The target was the transcriptional regulator of the polyamine metabolism genes from Enterobacterales.

Target sequence: MSDEGLAPGKRLSEIRQQQGLSQRRAAELSGLTHSAISTIEQDKVSPAISTLQKLLKVYGLSLSEFFSEPENLMSRRSSLIRTT

Starting nanobody, numbered sequentially along the chain: QVQLVESGGGLVQAGDSLRVSCAGSGFDFSTYNMGWFRQAPGKEREFVASIFYTGMAIYADSVRGRFTISRDNAESMMYLQMNSLKPEDTAVYYCAAVDARRRLGIFERAYDYWGQGTQVTVSS

The two are predicted to dock like this:
Amino acid sequence: MSDEGLAPGKRLSEIRQQQGLSQRRAAELSGLTHSAISTIEQDKVSPAISTLQKLLKVYGLSLSEFFSEPENLMSRRSSLIRTT
Amino acid sequence: QVQLVESGGGLVQAGDSLRVSCAGSGFDFSTYNMGWFRQAPGKEREFVASIFYTGMAIYADSVRGRFTISRDNAESMMYLQMNSLKPEDTAVYYCAAVDARRRLGIFERAYDYWGQGTQVTVSS
């Protein structure tokens, strides 16, 4: 059981790692810098929603999926259709 | 019991600044994720900005660069500094809160507690 509160940075880091992506690779795919990914994941900056959307698009998530309950994110694999 | 009370709304001219405040009581302010929403007449309530217990903030794109959300945990206050106000910013502004151990926030349904709102009117 976690005694920490929920904030976007840790959740983004967990999602990235579950997909096997380094911060550098996520930056390349999203068009952000490695430094931006790192500081967002540490909750050190206050990004625009559009910046978060760029990153979430790499992870295949909408804003509503990301900000919903944590269990919903863990069930992303229920989509069995995978192309290319 | 959790209570949230907004204050600081009023009538201002386009281009003016205004600061609205949210006083929280009945909970440990430092462990809550909080946000501001607004509702214009005839429209659904919309997200304006959130501030997480870590101090990170997220803004709706329509207000980014003009609005600044902040919190003072020692005083149990959250603020929204609104600069370069436009008539489109006219709305009732609501503060909202949720225990950070329960939810992140930002969507209306994520917040458990709400204030009664403060009216901001921006004339052209």
């Amino acid at each position: 059981m976690s005694d920490e509160g929920l904030a976007p940075g840790k959740r983004l880091s967990e999602i990235r790692q579950q997909q096997g992506l380094s911060q550098r690779r996520a930056a390349e795919l999203s068009g952000l810098t490695h430094s931006a990914i790192s500081t967002i994941e540490q909750d050190k900056v206050s990004p625009a929603i559009s910046t978060l959307q760029k990153l979430l698009k790499v992870y295949g998530l909408s804003l509503s999926e990301f900000f919903s309950e944590p269990e919903n994110l863990m069930s992303r694999r229920s989509s069995l259709i995978r192309t290319t | 019991q959790v209570q949230l009370v907004e204050s600081g709304g009023g009538l201002v001219q386009a281009g003016d600044s205004l600061r609205v405040s949210c006083a929280g009581s009945g909970f440990d302010f430092s462990t809550y994720n909080m946000g501001w929403f607004r509702q214009a007449p005839g429209k659904e309530r919309e997200f304006v900005a959130s501030i997480f217990y870590t101090g990170m903030a997220i803004y709706a794109d329509s207000v980014r660069g003009r609005f600044t959300i902040s919190r003072d945990n020692a005083e149990s206050m959250m603020y929204l500094q609104m600069n370069s106000l436009k008539p489109e910013d006219t709305a009732v502004y609501y503060c909202a809160a949720v225990d950070a151990r329960r939810r992140l926030g930002i969507f209306e349904r994520a917040y458990d507690y709400w204030g009664q709102g403060t009216q901001v009117t921006v004339s052209s």

All structures and binding effects here are computed estimates that only experiments could confirm.

The first trial changed the binder's Met56 to Phe and Arg102 to Ser. Met56, in CDR2, lay against the target's Pro8, Asp43 and Pro47, while Arg102, in CDR3, grazed its Leu6. Given these mutations, the binder was predicted to bind worse, so the starting design remained the current lead. Phe56 kept both prolines but lost Asp43, and Ser102 still grazed Leu6. A rigid ring may fit here less well than flexible methionine, though neither mutation was tried alone.

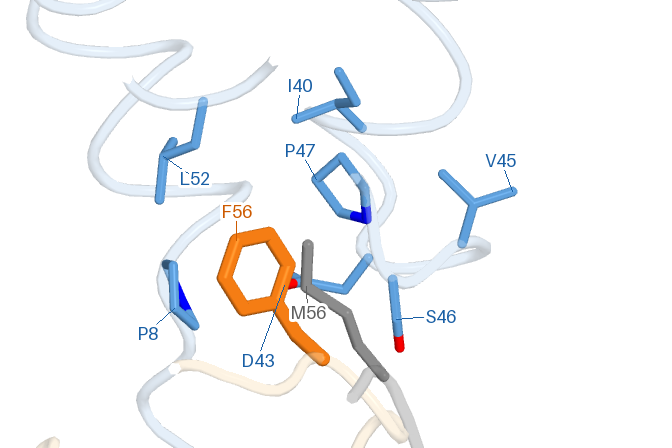
Met56 to Phe, with the old side chain gray, the new one orange, and target residues including Pro8, Asp43 and Pro47 blue. Here and below, any dashes link polar atoms that lie close in one sampled model; the discussion ignores those that don't recur across predictions.

The next trial changed Ile58 to Arg and Tyr59 to Arg in CDR2. Ile58 rested on the target's Ile49 and Phe67, and Tyr59 brushed its Pro47 and Ile49. The pair severely impaired predicted binding and was dropped. The variant could not be placed reliably on the target, plausibly because charged groups are costly to bury against such a hydrophobic patch.

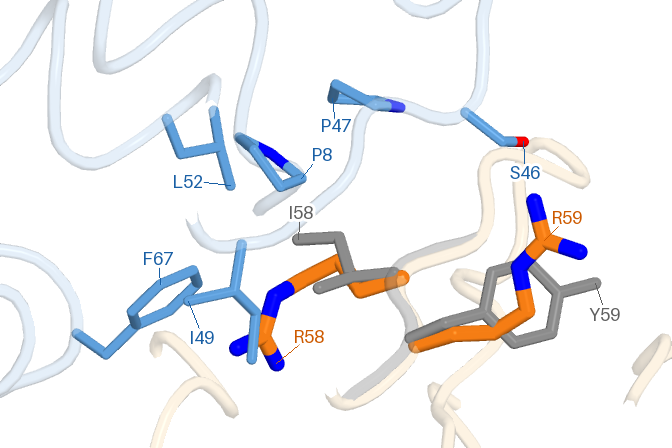
Ile58 to Arg and Tyr59 to Arg, with the target's Pro47, Ile49 and Phe67.

Tyr53 to Val came with Ile106 to Trp. The binder's Tyr53 lay along the target's Gly5 and Leu6 and hydrogen-bonded to the Gly5 backbone, while Ile106 met the target's Phe67. Computed affinity fell far below that of the current lead, and no dependable binding arrangement emerged. Valine may have been too short to replace the ring, or tryptophan too bulky beside Phe67.

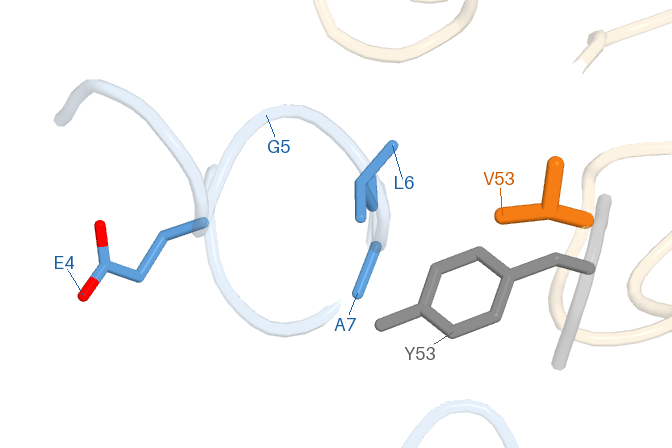
Tyr53 to Val, with the target's Gly5, Leu6 and Ala7.

The same tyrosine featured in Tyr53 to Phe with Arg101 to Ser. The binder's Arg101 had only skimmed the target from Asp3 to Leu6. With these mutations engineered in, the binder was predicted to be an essentially unchanged partner, and neither was kept. Phe53 lost the hydrogen bond but covered the target's Gly5, Leu6 and Ala7, and Ser101 stayed peripheral. This suggested that the ring mattered more than its hydroxyl.

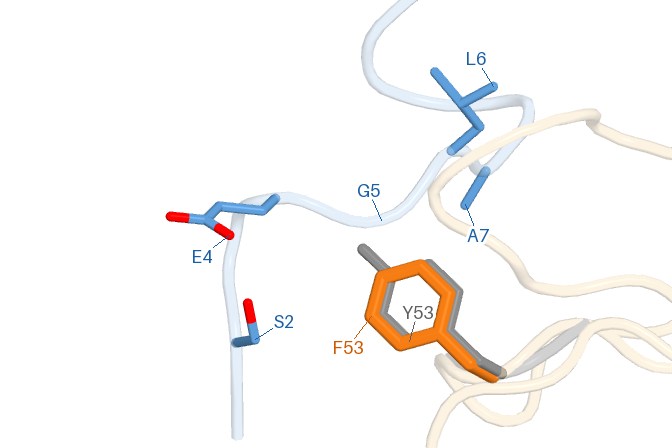
Tyr53 to Phe, with the target's Gly5, Leu6 and Ala7.

The fifth trial combined Tyr59 to Phe with Leu104 to Gln. While the binder's Tyr59 made only glancing contact, its Leu104 sat among the target's Leu6, Ala7, Pro8, Arg11, Phe66 and Phe67. Given this pair, the binder was expected to bind better, and it became the current lead. Phe59 leaned on the target's Ser46 and formed backbone-to-backbone hydrogen bonds with its Pro47 and Ile49. Gln104 retained Leu6, Ala7 and Phe67. Closer backbone pairing may have outweighed the lost packing, but neither mutation could be credited separately.

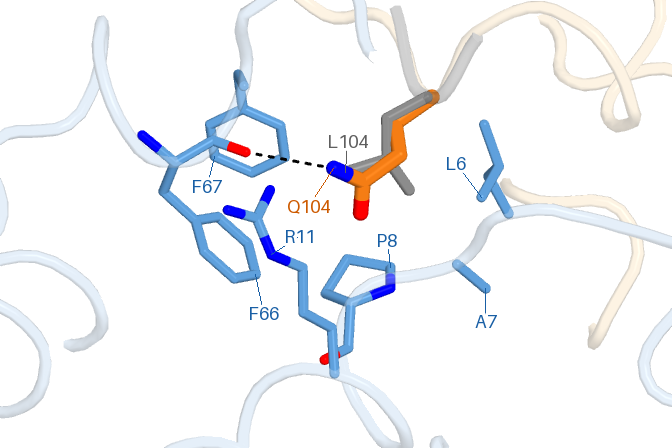
Leu104 to Gln, with the target's Leu6, Ala7, Pro8 and Phe67.

Gly105 to Val was tried alone, at a CDR3 position that just reached the target's Phe67. It greatly weakened modelled binding and was discarded. Valine touched Phe67 no more firmly, but contacts shifted elsewhere. The binder's Asn33 lost its hydrogen bond to the target's Leu6, and Phe52 and Tyr53 lost packing against the target's Ala7 and Leu6, respectively. The binder's Arg64 gained a hydrogen bond to the target's Ser50, while its Arg103 reached Leu6 but neared the like-charged target residue Arg11. Glycine probably allowed a loop shape that valine could not adopt.

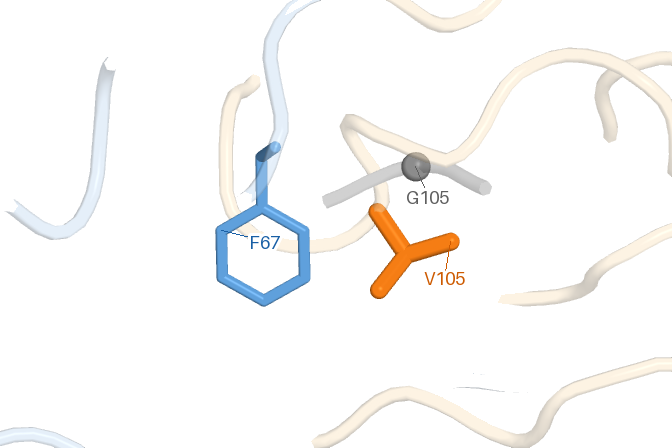
Gly105 to Val, with the target's Phe67.

Next came Ala100 to Thr and Ile106 to Ser in CDR3. Ala100 shared a backbone hydrogen bond with the target's Leu6, and Ile106 adjoined the target's Phe67. Predicted affinity decreased sharply relative to the current lead, leaving no trustworthy contacts to inspect. Threonine might have disturbed the backbone pairing, or small, polar serine might have left Phe67 poorly covered.

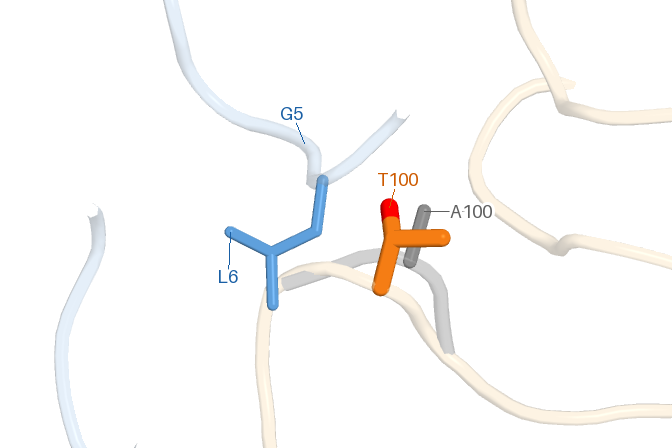
Ala100 to Thr, with the target's Gly5 and Leu6.

Ala100 to Ile then altered that backbone partner of the target's Leu6 on its own. The binder was modelled as a far looser partner, with no settled placement, and the current lead stood. Isoleucine, like threonine, branches at the beta carbon, and bulk so near the main chain may have obstructed the approach to Leu6.

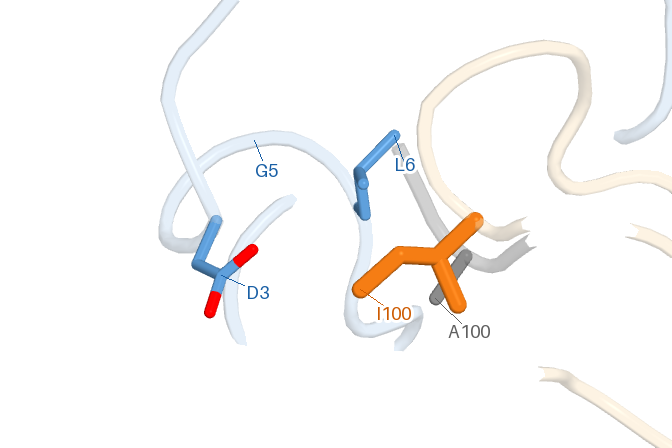
Ala100 to Ile, with the target's Asp3, Gly5 and Leu6.

The ninth trial paired Tyr53 to Arg with Ala57 to Leu. In the current lead, Tyr53 covered the target's Gly5 through Ala7, and Ala57 lightly touched the target's Val45 through Pro47. With these mutations, the binder was predicted to bind much worse, and its position became uncertain. Losing the aromatic ring was one possible cause, and crowding by leucine another.

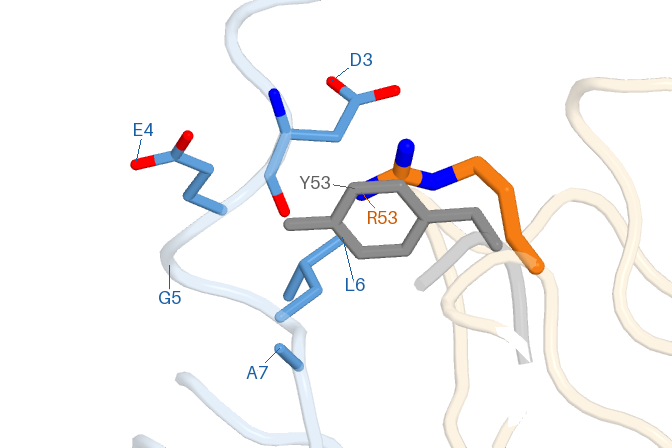
Tyr53 to Arg, with the target's Asp3 through Ala7.

Ala100 to Val and Ile106 to Tyr revisited the binder's contacts with the target's Leu6 backbone and Phe67 ring, respectively. The combination badly impaired computed binding and gave no reliable complex. Valine was another beta-branched residue at position 100, consistent with crowding near the backbone, although the larger tyrosine at 106 could also have contributed.

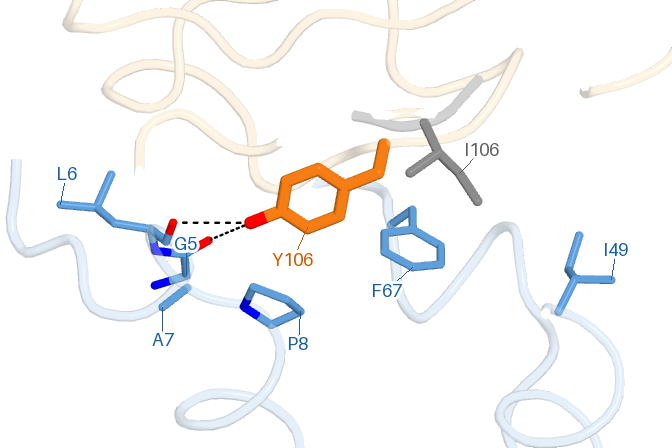
Ile106 to Tyr, with target residues including Ile49 and Phe67.

Phe52 to Gly was combined with Arg103 to Pro. The binder's Phe52 rested against the target's Ala7 and Pro8, and Arg103 against the target's Glu69. Modelled affinity dropped far below that of the current lead, and the new contacts could not be established. Glycine removes the entire ring and proline restricts the backbone, so either could have undermined the fit.

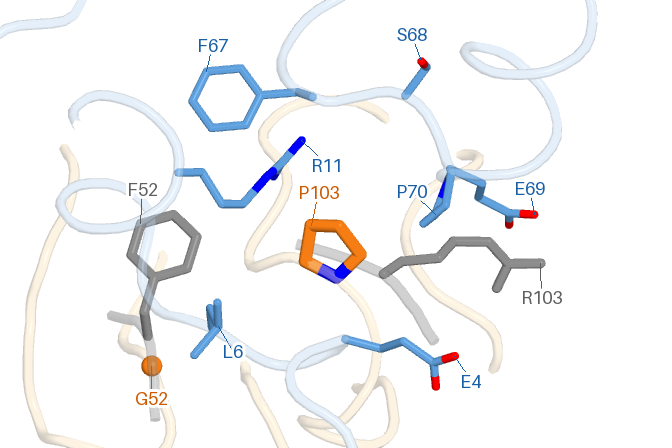
Arg103 to Pro and Phe52 to Gly, with the target's Leu6, Arg11 and Glu69.

Ile58 to Tyr and Phe107 to Tyr followed. The binder's Ile58 nestled among the target's Ile49, Leu52 and Phe67, and Phe107 met the target's Leu63, Ser64 and Phe67. With both tyrosines built in, the binder was expected to be a much weaker partner, and no convincing placement was found. This largely nonpolar surface may have lacked room for a ring at 58, or partners for buried hydroxyls.

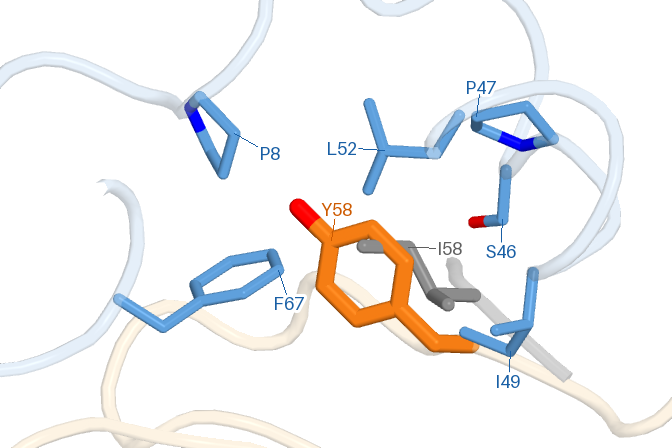
Ile58 to Tyr, with the target's Ile49, Leu52 and Phe67.

Arg109 to Leu replaced a CDR3 residue that had no consistent contact with the target. Given this mutation, the binder was predicted to bind about as before, and the current lead was retained. Leu109 only brushed the target's Leu73, presumably too lightly to matter.

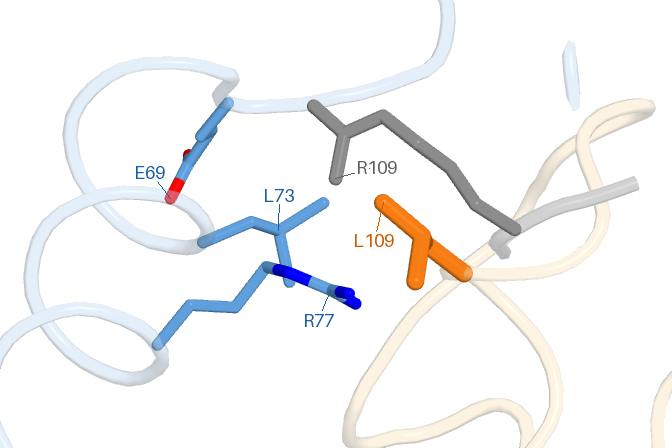
Arg109 to Leu, with the target's Glu69, Leu73 and Arg77.

Phe59 to Leu changed the binder residue that leaned on the target's Ser46 and paired with the backbone of its Pro47 and Ile49. The mutation reduced predicted binding and was not kept. Leu59 preserved the backbone bonds but left Ser46, which the binder's Ala57 now contacted. The binder's Asn33 lost its hydrogen bond to the target's Leu6, and Phe52 and Tyr53 lost packing with the target's Ala7 and Gly5, respectively. The ring at 59 may therefore have helped seat the wider interface.

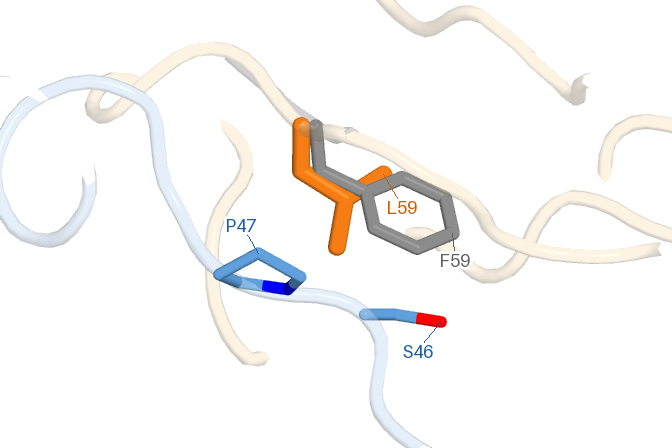
Phe59 to Leu, with the target's Ser46 and Pro47.

Asp99 to Glu and Arg109 to Lys preserved the charges of two CDR3 residues, neither in regular contact with the target. Computed affinity increased, and this variant became the current lead. Neither new residue engaged the target steadily, although the binder's Tyr53 gained a hydrogen bond to the backbone of the target's Ser2. An indirect effect on loop shape was possible, but contacts at the mutated positions did not explain the gain.

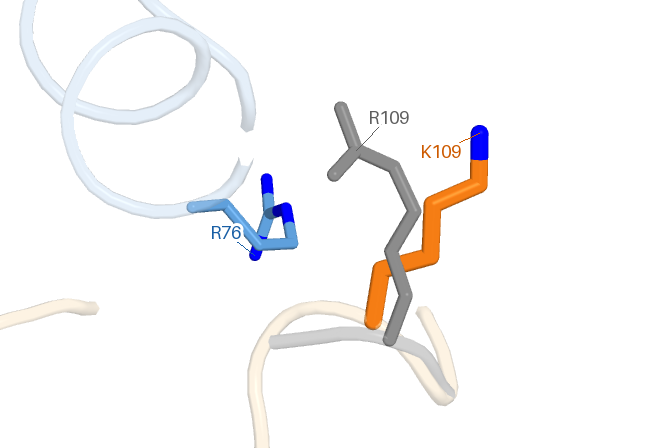
Arg109 to Lys, with the target's Arg76.

Ala100 to Met returned to the binder residue paired with the backbone of the target's Leu6. With methionine in place, the binder was predicted to be a tighter partner and took over as the current lead. Met100 kept the backbone bond and added packing against the target's Asp3 and Gly5. Elsewhere, the binder's Arg103 formed a salt bridge with the target's Glu69, and Tyr53 gave up its bond to the target's Ser2. Unlike isoleucine, methionine is unbranched, which probably let it extend along the target without crowding the main chain.

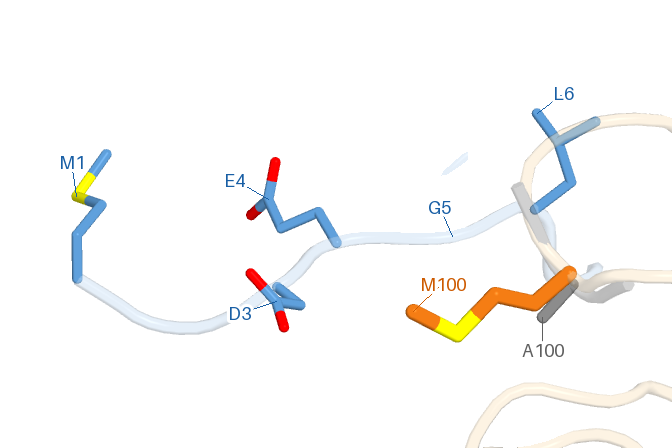
Ala100 to Met, with the target's Asp3, Gly5 and Leu6.

Phe52 to Asn with Met100 to Tyr replaced both the binder's ring on the target's Pro8 and the methionine beside the target's Asp3 and Gly5. Given these mutations, the binder was expected to bind far worse, and they were discarded. No reliable arrangement remained to examine. Asparagine may have been a poor substitute for an aromatic face against proline, or tyrosine too broad to follow methionine's path.

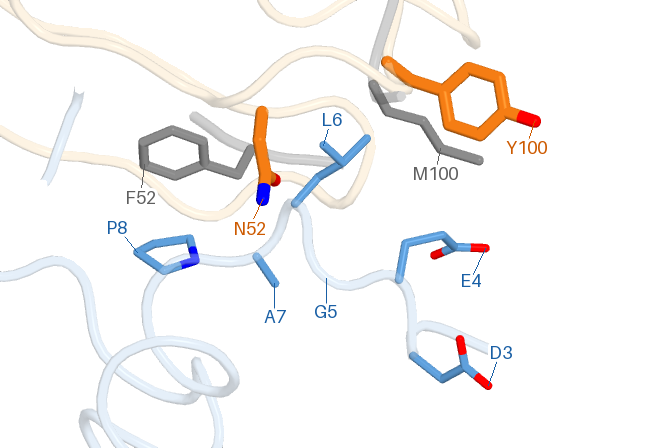
Met100 to Tyr and Phe52 to Asn, with the target's Asp3 through Pro8.

Phe52 to Tyr was paired with Ala57 to Val. The binder's Phe52 lay on the target's Pro8, and the Ala57 backbone hydrogen-bonded to the target's Ser46. The pair impaired modelled binding, so the current lead stayed. Tyr52 contacted the target's Ala7 as well as Pro8, Val57 pressed against Ser46 without the hydrogen bond, and the binder's Arg103 lost its salt bridge. The added packing may not have repaid the lost polar interactions.

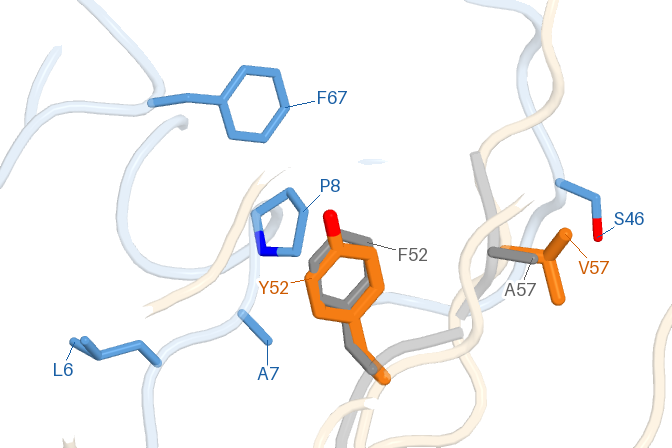
Phe52 to Tyr and Ala57 to Val, with the target's Ala7, Pro8 and Ser46.

The best design overall carried Tyr59 to Phe, Asp99 to Glu, Ala100 to Met, Leu104 to Gln and Arg109 to Lys. It was predicted to bind far better than the start, with moderate confidence in its modelled interface.

Final sequence: QVQLVESGGGLVQAGDSLRVSCAGSGFDFSTYNMGWFRQAPGKEREFVASIFYTGMAIFADSVRGRFTISRDNAESMMYLQMNSLKPEDTAVYYCAAVEMRRRQGIFEKAYDYWGQGTQVTVSS

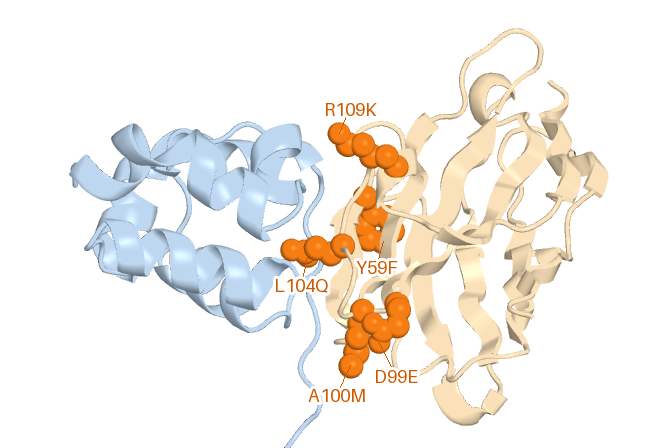
The final complex, with the target pale blue, the binder pale orange, and side chains that differ from the start as orange spheres.

Taken together, the predictions favored a binder that held three parts of this target. Along the target's Asp3 to Pro8, they favored aromatic rings at binder positions 52 and 53 and unbranched methionine at 100. The binder's Asn33 and Met100 bonded to the target's Leu6 backbone, and its Gln104 to the target's Ala7 backbone. Along the target's Asp43 to Thr51, they favored flexible Met56, small Ala57 and aromatic Phe59 on the binder, supported by hydrogen bonds from framework residues Asp61 and Arg64. Over the target's Ile49, Leu63 and Phe67, they favored the binder's nonpolar Ile58, Ile106 and Phe107. The binder's Arg101 and Arg103 added salt bridges to the target's Asp3 and Glu69, respectively.

The clearest things to avoid in the binder, judging from single mutations, were beta-branched isoleucine at 100, valine in place of Gly105, and loss of the ring at 59. Paired mutations argued more tentatively against removing the rings at 52 and 53, enlarging Ala57, or placing charged, polar or oversized side chains at 58, 106 and 107.